# Lab notebook: a nanobody against an ArsR/SmtB-family regulator

A histidine stood out on the face of this target, on a strand beside a leucine: a flat ring able to both stack and hydrogen-bond. The target was a metalloregulator of the ArsR/SmtB family from Gammaproteobacteria, a family of DNA-binding repressors that respond to metals. Around the histidine lay a helix start with an acid next to a base, a short glycine-proline turn, and a second helix mixing leucines with polar residues.

Target sequence: MNQIDISPLALFKCLAQDTRLKTLLLLSEKGPLCVCDLTESLKLSQPKISRHLADLRACQLVTDERRGKWVYYHLNPALPHWVTSVLNTTLNNNSEYLGEALSQLCCATTCD

Starting nanobody: EVQLVESGGGLVQAGGSLRLSCVASGIIISDNLMAWYRQPPGNERDWVATIHSKRIAYADSVKGRFTVSRDNAKNTLYLQMNSLEPEDTATYYCWDFKYDIWGQGTLVTVSS

A model of the two together, with the target as the first chain:
Amino acid sequence: MNQIDISPLALFKCLAQDTRLKTLLLLSEKGPLCVCDLTESLKLSQPKISRHLADLRACQLVTDERRGKWVYYHLNPALPHWVTSVLNTTLNNNSEYLGEALSQLCCATTCD
Amino acid sequence: EVQLVESGGGLVQAGGSLRLSCVASGIIISDNLMAWYRQPPGNERDWVATIHSKRIAYADSVKGRFTVSRDNAKNTLYLQMNSLEPEDTATYYCWDFKYDIWGQGTLVTVSS
Repeated sequence: MNQIDISPLALFKCLAQDTRLKTLLLLSEKGPLCVCDLTESLKLSQPKISRHLADLRACQLVTDERRGKWVYYHLNPALPHWVTSVLNTTLNNNSEYLGEALSQLCCATTCD
Repeated sequence: EVQLVESGGGLVQAGGSLRLSCVASGIIISDNLMAWYRQPPGNERDWVATIHSKRIAYADSVKGRFTVSRDNAKNTLYLQMNSLEPEDTATYYCWDFKYDIWGQGTLVTVSS
């Protein structure tokens, strides 16, 4: 898998939406999640979450993997380090932004 | 102090196997997003595999040959490398996303 080449403008345009930014940060913090995990965490409908996941995938920020009957989304492992550093710095310095979403997610670590 | 220490590298003939260890101290790694990277001589650091909680993703070049595991009792991340090829020659590093730290690396040399 080759490292992706994403410009700063493309990155920030993709993340300039509350749900997409929160989704990407949740995947960074908690690892691979399915759509049902994200709907519970973010309290949004499954169609809205699926739409934002499709947008994130089109930006190459996430990839998906089928594991049995479930589709799990995770950070694109080919992201360059500067992108993961932006995500890490954002998480470490903005804990309140994800606080509620993380608390909702602790009870839904599986899609069963 | 948070520290990652890799070990288990060495010289091996093509087709052989090695198991790398990444021992963490100062943190509990049981659910952390962690990854293995490798840096071939004279080249940039390439992604190998990522683990987060119980979910694992592999680079296409190693899928089916490499296996990541984590031993919580030993606070250690492993990389089992089978069917090694000369192209796998590199210094292997483990990385923890939360603390953005790298180990010092362990050299793997695969002779033809």

The histidine is His74, the acid and base Glu29 and Lys30. Nanobody residues are numbered sequentially along the chain. All structures and binding outcomes here were computed, and none has been tested at the bench. The starting nanobody, the first reference, had no reliable modelled placement on the target.

## 1. Positions 33, 55 and 98

This mutant carried aspartate in place of Leu33 (CDR1), tyrosine in place of Arg55 (CDR2) and tyrosine in place of Lys98 (CDR3). It underperformed the reference in silico, so the start was kept. The substitutions put an acid where there had been a greasy side chain and removed two positive charges. Neither version had a dependable pose, so contacts could not explain the result or separate the three changes.

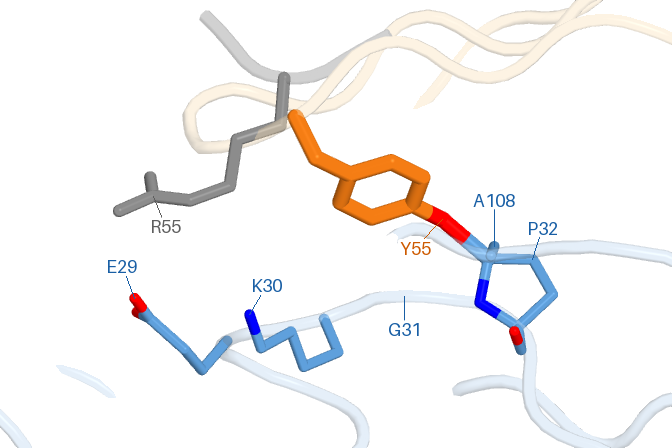
Tyrosine in place of Arg55, near target Glu29, Lys30, Gly31 and Pro32, with the old binder laid onto the new pose; old side chain gray, new one orange, target residues blue. These views use one predicted model apiece and draw its polar contacts as dashes; the text goes by what most predictions agree on, which may be fewer bonds.

## 2. Positions 52, 56 and 100

Here leucine stood in place of His52 and phenylalanine in place of Ile56, both in CDR2, with tyrosine in place of Asp100 in CDR3. Predicted affinity was lower, and the reference stayed as it was. The mutant gave up a polar ring and an acid for more hydrophobic or aromatic groups. With no trustworthy interface before or after, the cause remained open.

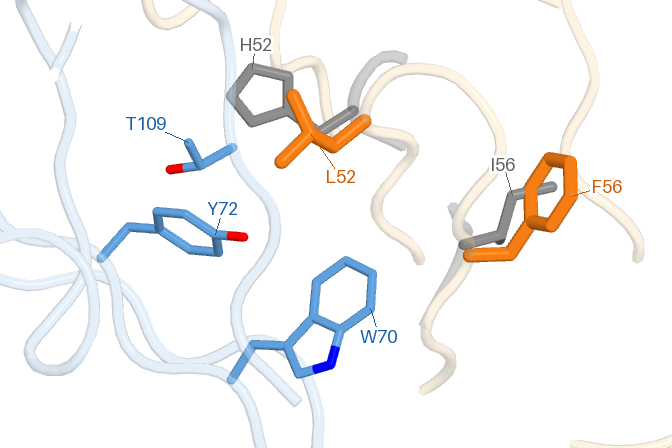
Leucine in place of His52 and phenylalanine in place of Ile56, near target Trp70, Tyr72 and Thr109, with the old binder laid onto the new pose.

## 3. Position 33

A single substitution was made in CDR1: isoleucine in place of Leu33. In silico the mutant underperformed the unchanged start, which remained the reference. The two side chains are equally hydrophobic and differ only in where they branch. Shape might therefore have mattered, but the modelled placement was too uncertain to show it.

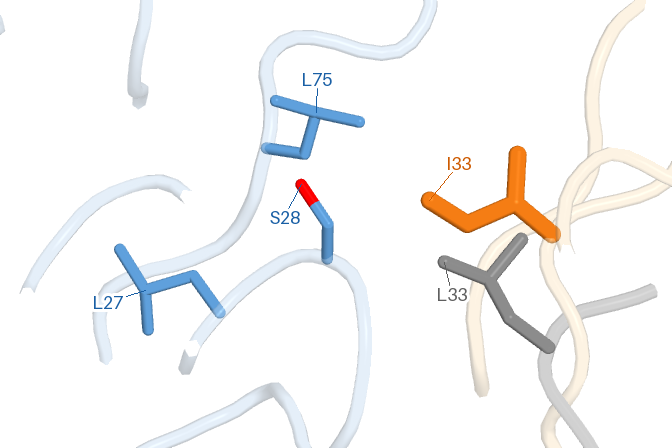
Isoleucine in place of Leu33, near target Leu27, Ser28 and Leu75.

## 4. Position 97

Isoleucine in place of Phe97, in the middle of CDR3, was the only change. Its predicted affinity was lower than that of the reference, which was retained. The substitution kept the hydrophobic character but lost the aromatic ring, a possible reason for the drop. No reliable contacts were available to test that idea.

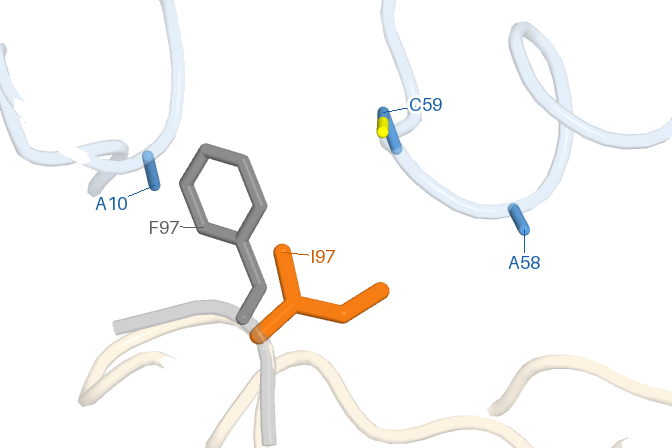
Isoleucine in place of Phe97, near target Ala10, Ala58 and Cys59, with the old binder laid onto the new pose.

## 5. Positions 55, 56 and 98

This mutant combined tyrosine in place of Arg55, threonine in place of Ile56 and arginine in place of Lys98. It outperformed the reference by a wide margin in silico, and all three substitutions were carried forward.

A confident interface now appeared. Tyr55 lay against the target's Pro32 and His74 and hydrogen-bonded to His74. Arg98 formed a salt bridge with Glu29, while its backbone hydrogen-bonded to Asn88 and Asn92. Thr56 made no lasting contact. An aromatic ring beside proline and histidine, and a positive charge beside an acid, plausibly helped, but the three changes were not tested apart.

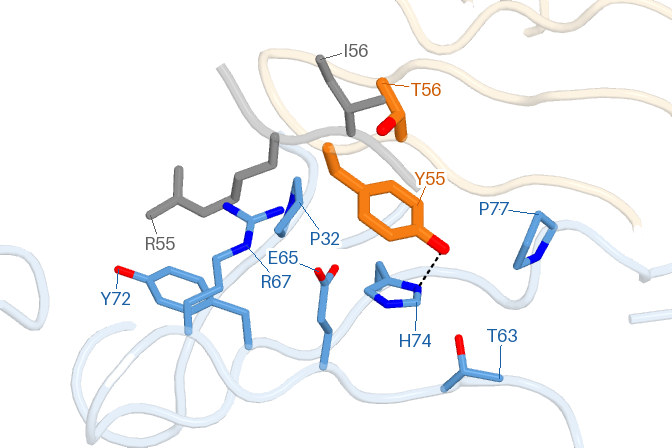
Tyrosine in place of Arg55 and threonine in place of Ile56, near target Pro32, Arg67, His74 and Pro77.

## 6. Position 53

Arginine in place of Ser53, in CDR2, was tested alone. It outperformed the reference in silico and became part of it.

Ser53 had made no stable contact. The side chain of Arg53 hydrogen-bonded to the backbone of Glu29, Lys30 and Gly31 and lay along Lys30, despite the two like charges being close. Its length and several polar groups probably outweighed that repulsion. Leu33 and His52 also gained contacts with His74, while Tyr55 lost its hydrogen bond there and Arg98 lost its backbone bond to Asn88.

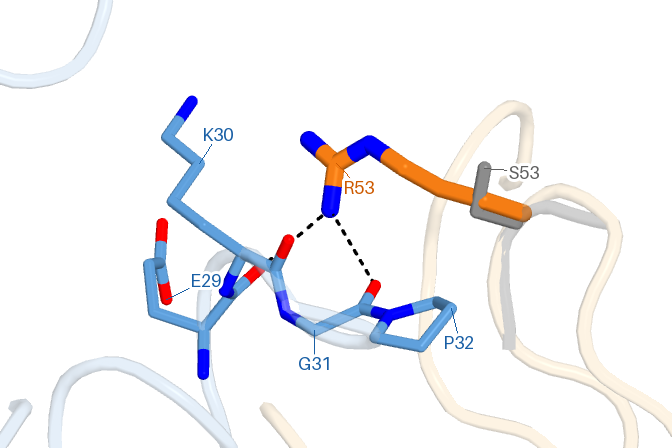
Arginine in place of Ser53, near target Glu29, Lys30, Gly31 and Pro32.

## 7. Position 52

Glutamate replaced His52 in CDR2, with nothing else altered. Predicted affinity was far lower, and the reference was left unchanged.

His52 had hydrogen-bonded to the Glu29 backbone and to His74, and had rested against His74 and Gly31. Glu52 kept only Gly31, bonding to its backbone. Leu33 also came away from His74. An acid lacks histidine's ring and would probably sit uneasily near Glu29.

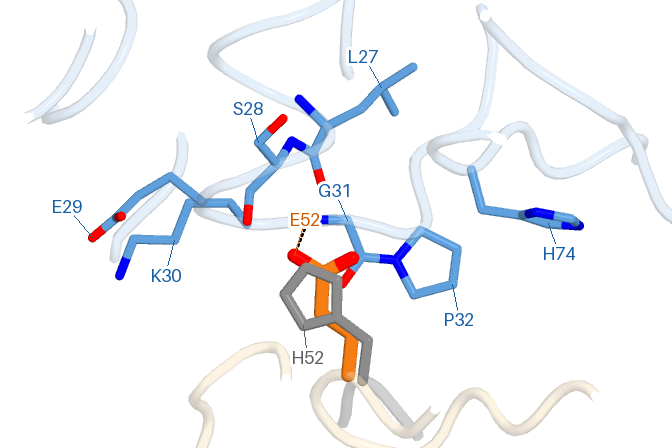
Glutamate in place of His52, near target Glu29, Lys30, Gly31 and His74.

## 8. Positions 55, 58 and 100

The substitutions were aspartate in place of Tyr55, glycine in place of Tyr58, and asparagine in place of Asp100. Together they underperformed the reference severely in silico, so none was kept.

In the reference, Tyr55 covered Pro32 and His74, Tyr58 only grazed Met1, and Asp100 hydrogen-bonded to His81 and Ser85 beside Asn88. The mutant had no dependable pose. Losing an aromatic surface and an acidic partner for His81 may have contributed, though the shares could not be divided.

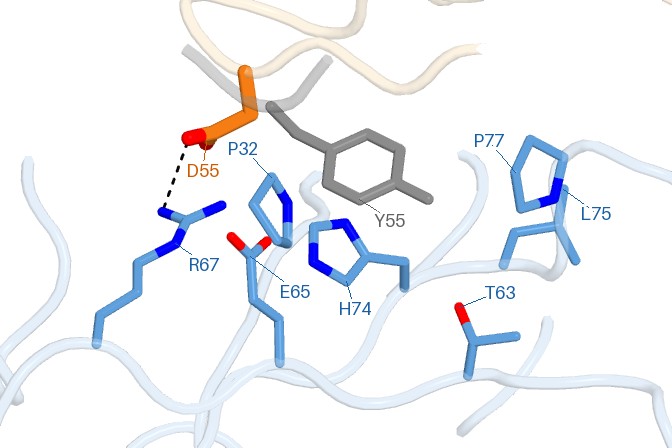
Aspartate in place of Tyr55, near target Pro32, Arg67, His74 and Pro77.

## 9. Positions 58 and 97

Threonine took the place of Tyr58, and proline the place of Phe97. Predicted affinity fell far below that of the reference, which stood.

Tyr58 had made only slight contact with Met1. Phe97 had been buried among Ser28, Thr84, Leu87, Asn88 and Leu91, with a backbone hydrogen bond to Asn88. No reliable placement survived. Proline has no aromatic ring and stiffens the backbone, so its substitution was the likelier cause, though not proven by this pair.

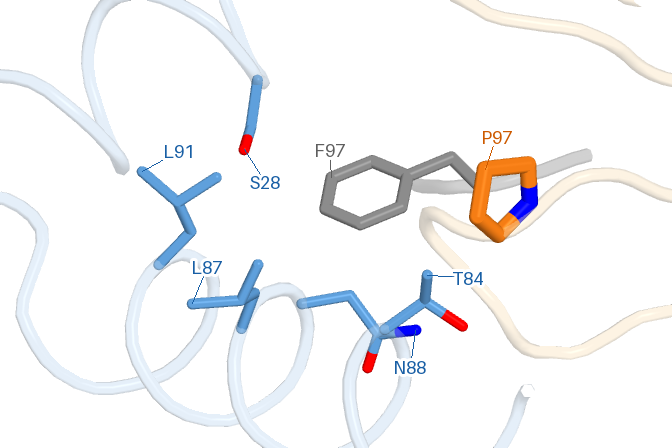
Proline in place of Phe97, near target Ser28, Thr84, Leu87, Asn88 and Leu91, with the mutant laid onto the earlier pose.

## 10. Positions 53 and 100

Tryptophan in place of Arg53 was paired with glutamate in place of Asp100. The mutant underperformed by a large margin in silico, and the reference was retained.

Trp53 rested on Gly31 and Pro32 but lost Arg53's hydrogen bonds to the backbone of Glu29, Lys30 and Gly31. Glu100 kept its bond to Ser85 and lost the one to His81. Tyr55 gained contact with Glu65, while Leu33 and His52 lost His74. Trp53 could not replace that polar network, a plausible reason for part of the decline.

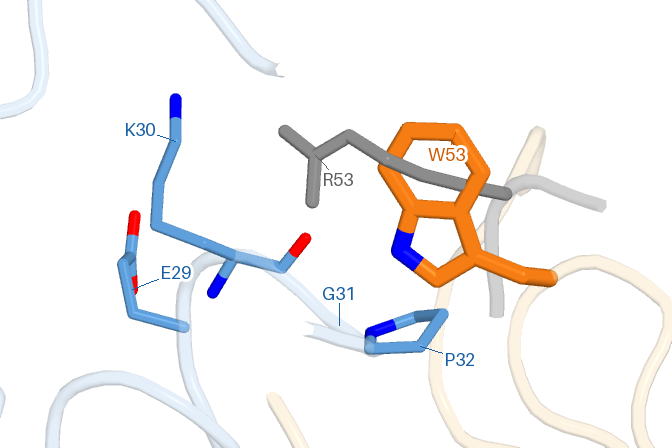
Tryptophan in place of Arg53, near target Glu29, Lys30, Gly31 and Pro32.

## 11. Position 97

Leucine in place of Phe97 was tested alone. It too was predicted to bind far more weakly than the reference, which did not change.

Phe97 had filled the pocket formed by Ser28, Thr84, Leu87, Asn88 and Leu91. With leucine, no confident pose was left. Since leucine is also hydrophobic, the smaller size and missing aromatic ring were the probable problem.

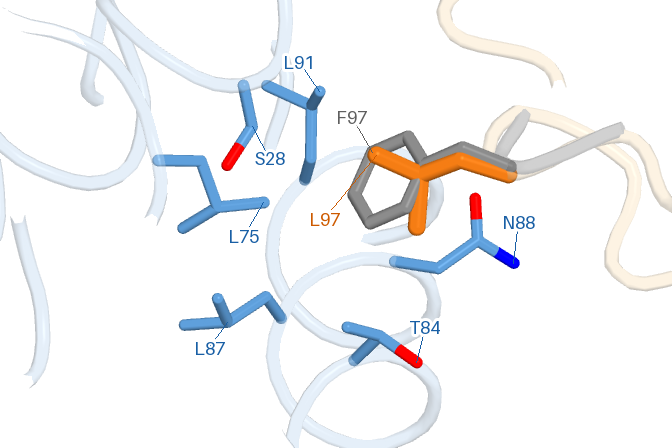
Leucine in place of Phe97, near target Ser28, Thr84, Leu87, Asn88 and Leu91.

## 12. Positions 55, 58 and 98

This mutant had phenylalanine in place of Tyr55, tryptophan in place of Tyr58, and lysine in place of Arg98. In silico it matched the reference, so nothing was carried forward.

Phe55 kept Pro32 and His74 and added Pro77, while Trp58 still only brushed Met1. Lys98 lost the salt bridge with Glu29, but its backbone bonded to both Asn88 and Asn92. The aromatic ring at 55 thus seemed to matter more than its hydroxyl, although gains and losses may have cancelled out.

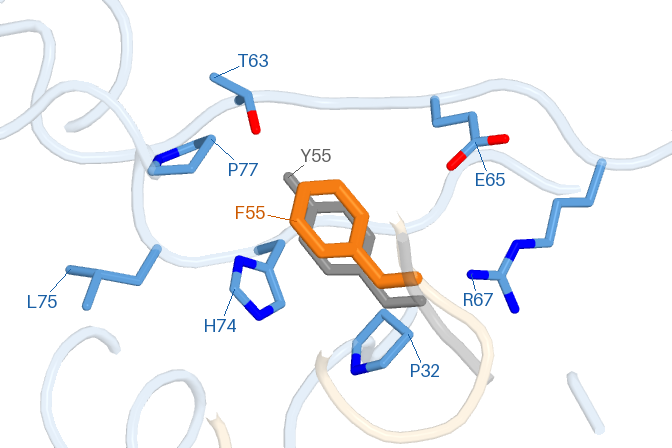
Phenylalanine in place of Tyr55, near target Pro32, His74, Leu75 and Pro77.

## 13. Positions 97, 98 and 100

Three CDR3 substitutions were combined: leucine in place of Phe97, aspartate in place of Arg98, and asparagine in place of Asp100. The mutant fell far short of the reference in silico and was set aside.

The nanobody moved to a different pose. Leu97 settled on Ala10, Lys13, Cys14 and Cys59, Asp98 formed a salt bridge with Lys13, and Asn100 held nothing steadily. Reversing the charge at 98 removed the match to Glu29, which may have favoured the shift, but the changes were not separated.

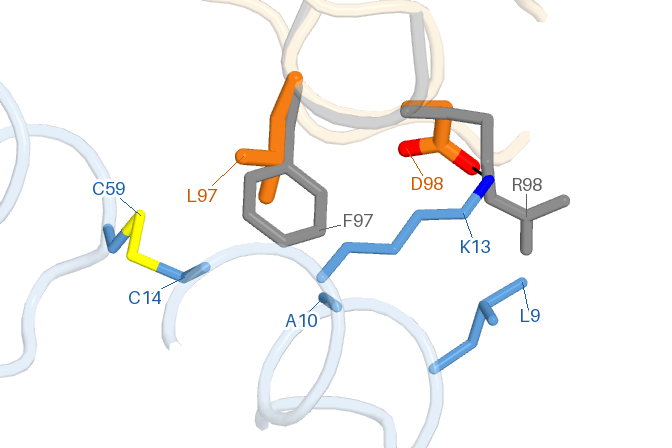
Leucine in place of Phe97 and aspartate in place of Arg98, near target Ala10, Lys13, Cys14 and Cys59, with the old binder laid onto the new pose.

## 14. Positions 58, 98 and 100

Arginine replaced Tyr58, isoleucine replaced Arg98, and tyrosine replaced Asp100. Predicted affinity was far lower, and the reference remained in place.

The mutant lacked a dependable pose. Isoleucine cannot form the salt bridge that Arg98 made with Glu29, and tyrosine lacks the charge of Asp100, which had bonded to His81 and Ser85. Either loss could have hurt, as could the change at 58.

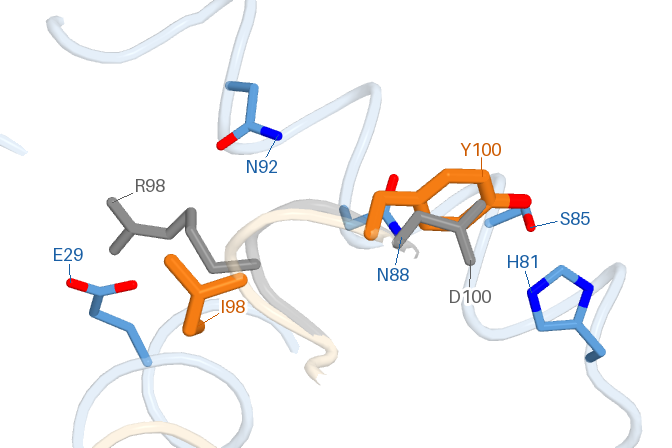
Tyrosine in place of Asp100 and isoleucine in place of Arg98, near target Glu29, His81, Ser85, Asn88 and Asn92, with the mutant laid onto the earlier pose.

## 15. Positions 33 and 50

Methionine in place of Leu33 was joined by tryptophan in place of Thr50, in CDR2. The pair outperformed the reference in silico, and both were carried forward.

Leu33 had touched only His74; Met33 also reached Ser28 and Leu75. Thr50 had touched Pro77; Trp50 covered His74, Leu75 and Pro77. Asp46 gained a hydrogen bond to the Asn2 backbone and Trp47 a contact with Asn2, while Trp102 left His81. Larger hydrophobic surfaces probably suited this patch, with credit shared between the two.

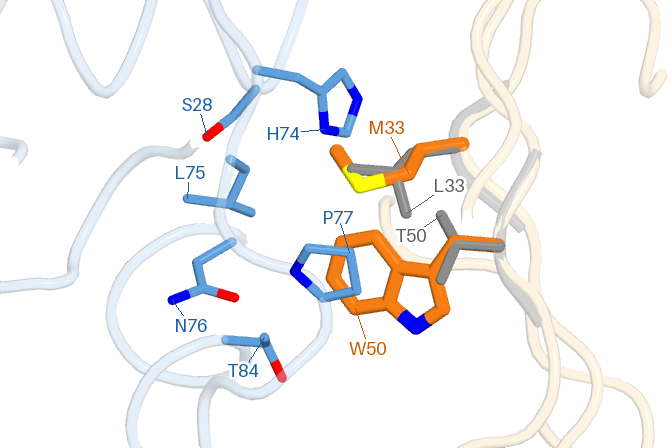
Tryptophan in place of Thr50 and methionine in place of Leu33, near target Ser28, His74, Leu75 and Pro77.

## 16. Positions 28, 32 and 54

Threonine replaced Ile28 and arginine replaced Asn32, both in CDR1, while serine replaced Lys54 in CDR2. The mutant outperformed the reference in silico, and all three substitutions were adopted.

Positions 28 and 32 made no lasting target contact before or after. Lys54 had only skimmed Arg67; Ser54 hydrogen-bonded to it through both side chain and backbone. Removing a positive charge near Arg67 may have helped. Arg98 also gained contact with Leu91, and Asp100 with His81.

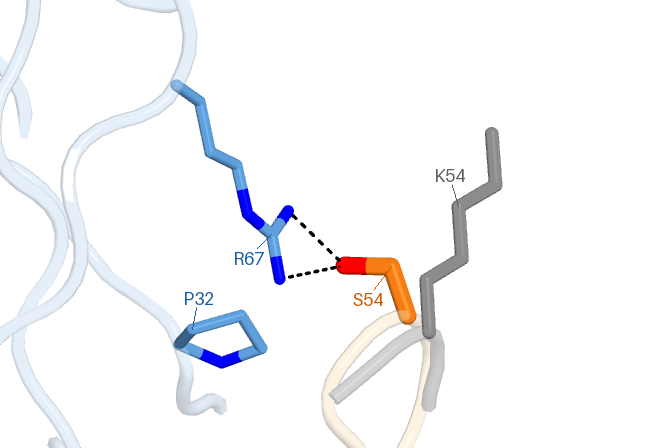
Serine in place of Lys54, near target Pro32 and Arg67.

## The final design

This last mutant was the best overall, predicted to bind far better than the starting nanobody, with a confident modelled interface.

Final nanobody: EVQLVESGGGLVQAGGSLRLSCVASGITISDRMMAWYRQPPGNERDWVAWIHRSYTAYADSVKGRFTVSRDNAKNTLYLQMNSLEPEDTATYYCWDFRYDIWGQGTLVTVSS

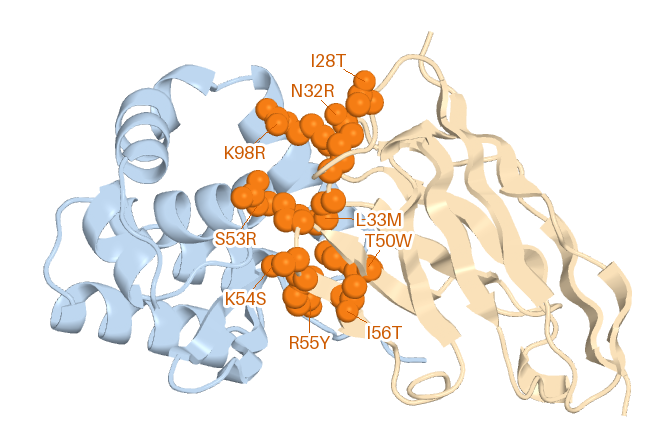
The whole final complex, target pale blue and binder pale orange, with side chains that differ from the start shown as orange spheres.

## What this target wants from a binder

The predictions favored phenylalanine at 97, set among Ser28, Thr84, Leu87, Asn88 and Leu91. Leucine and isoleucine each scored worse there when tested alone, and proline failed in a pair.

Around His74, they favored histidine at 52 over glutamate, and an aromatic ring at 55, either tyrosine or phenylalanine. Methionine at 33 and tryptophan at 50 broadened the hydrophobic cover over His74 and Leu75, though they were only tested together.

At the Glu29-Gly31 turn, arginine at 53 was favored for its bonds to the target's backbone. At 98, a positive charge suited Glu29. Lysine appeared tolerable in a mixed mutant, while aspartate and isoleucine appeared only in failing combinations. Aspartate at 100 matched His81 and Ser85, and every mutant that changed it scored worse, always alongside other changes.

Serine at 54 was a promising partner for Arg67, but arrived with two other substitutions. The patterns to avoid were an acid near Glu29, a smaller or non-aromatic side chain at 97, and the loss of arginine's polar reach at 53.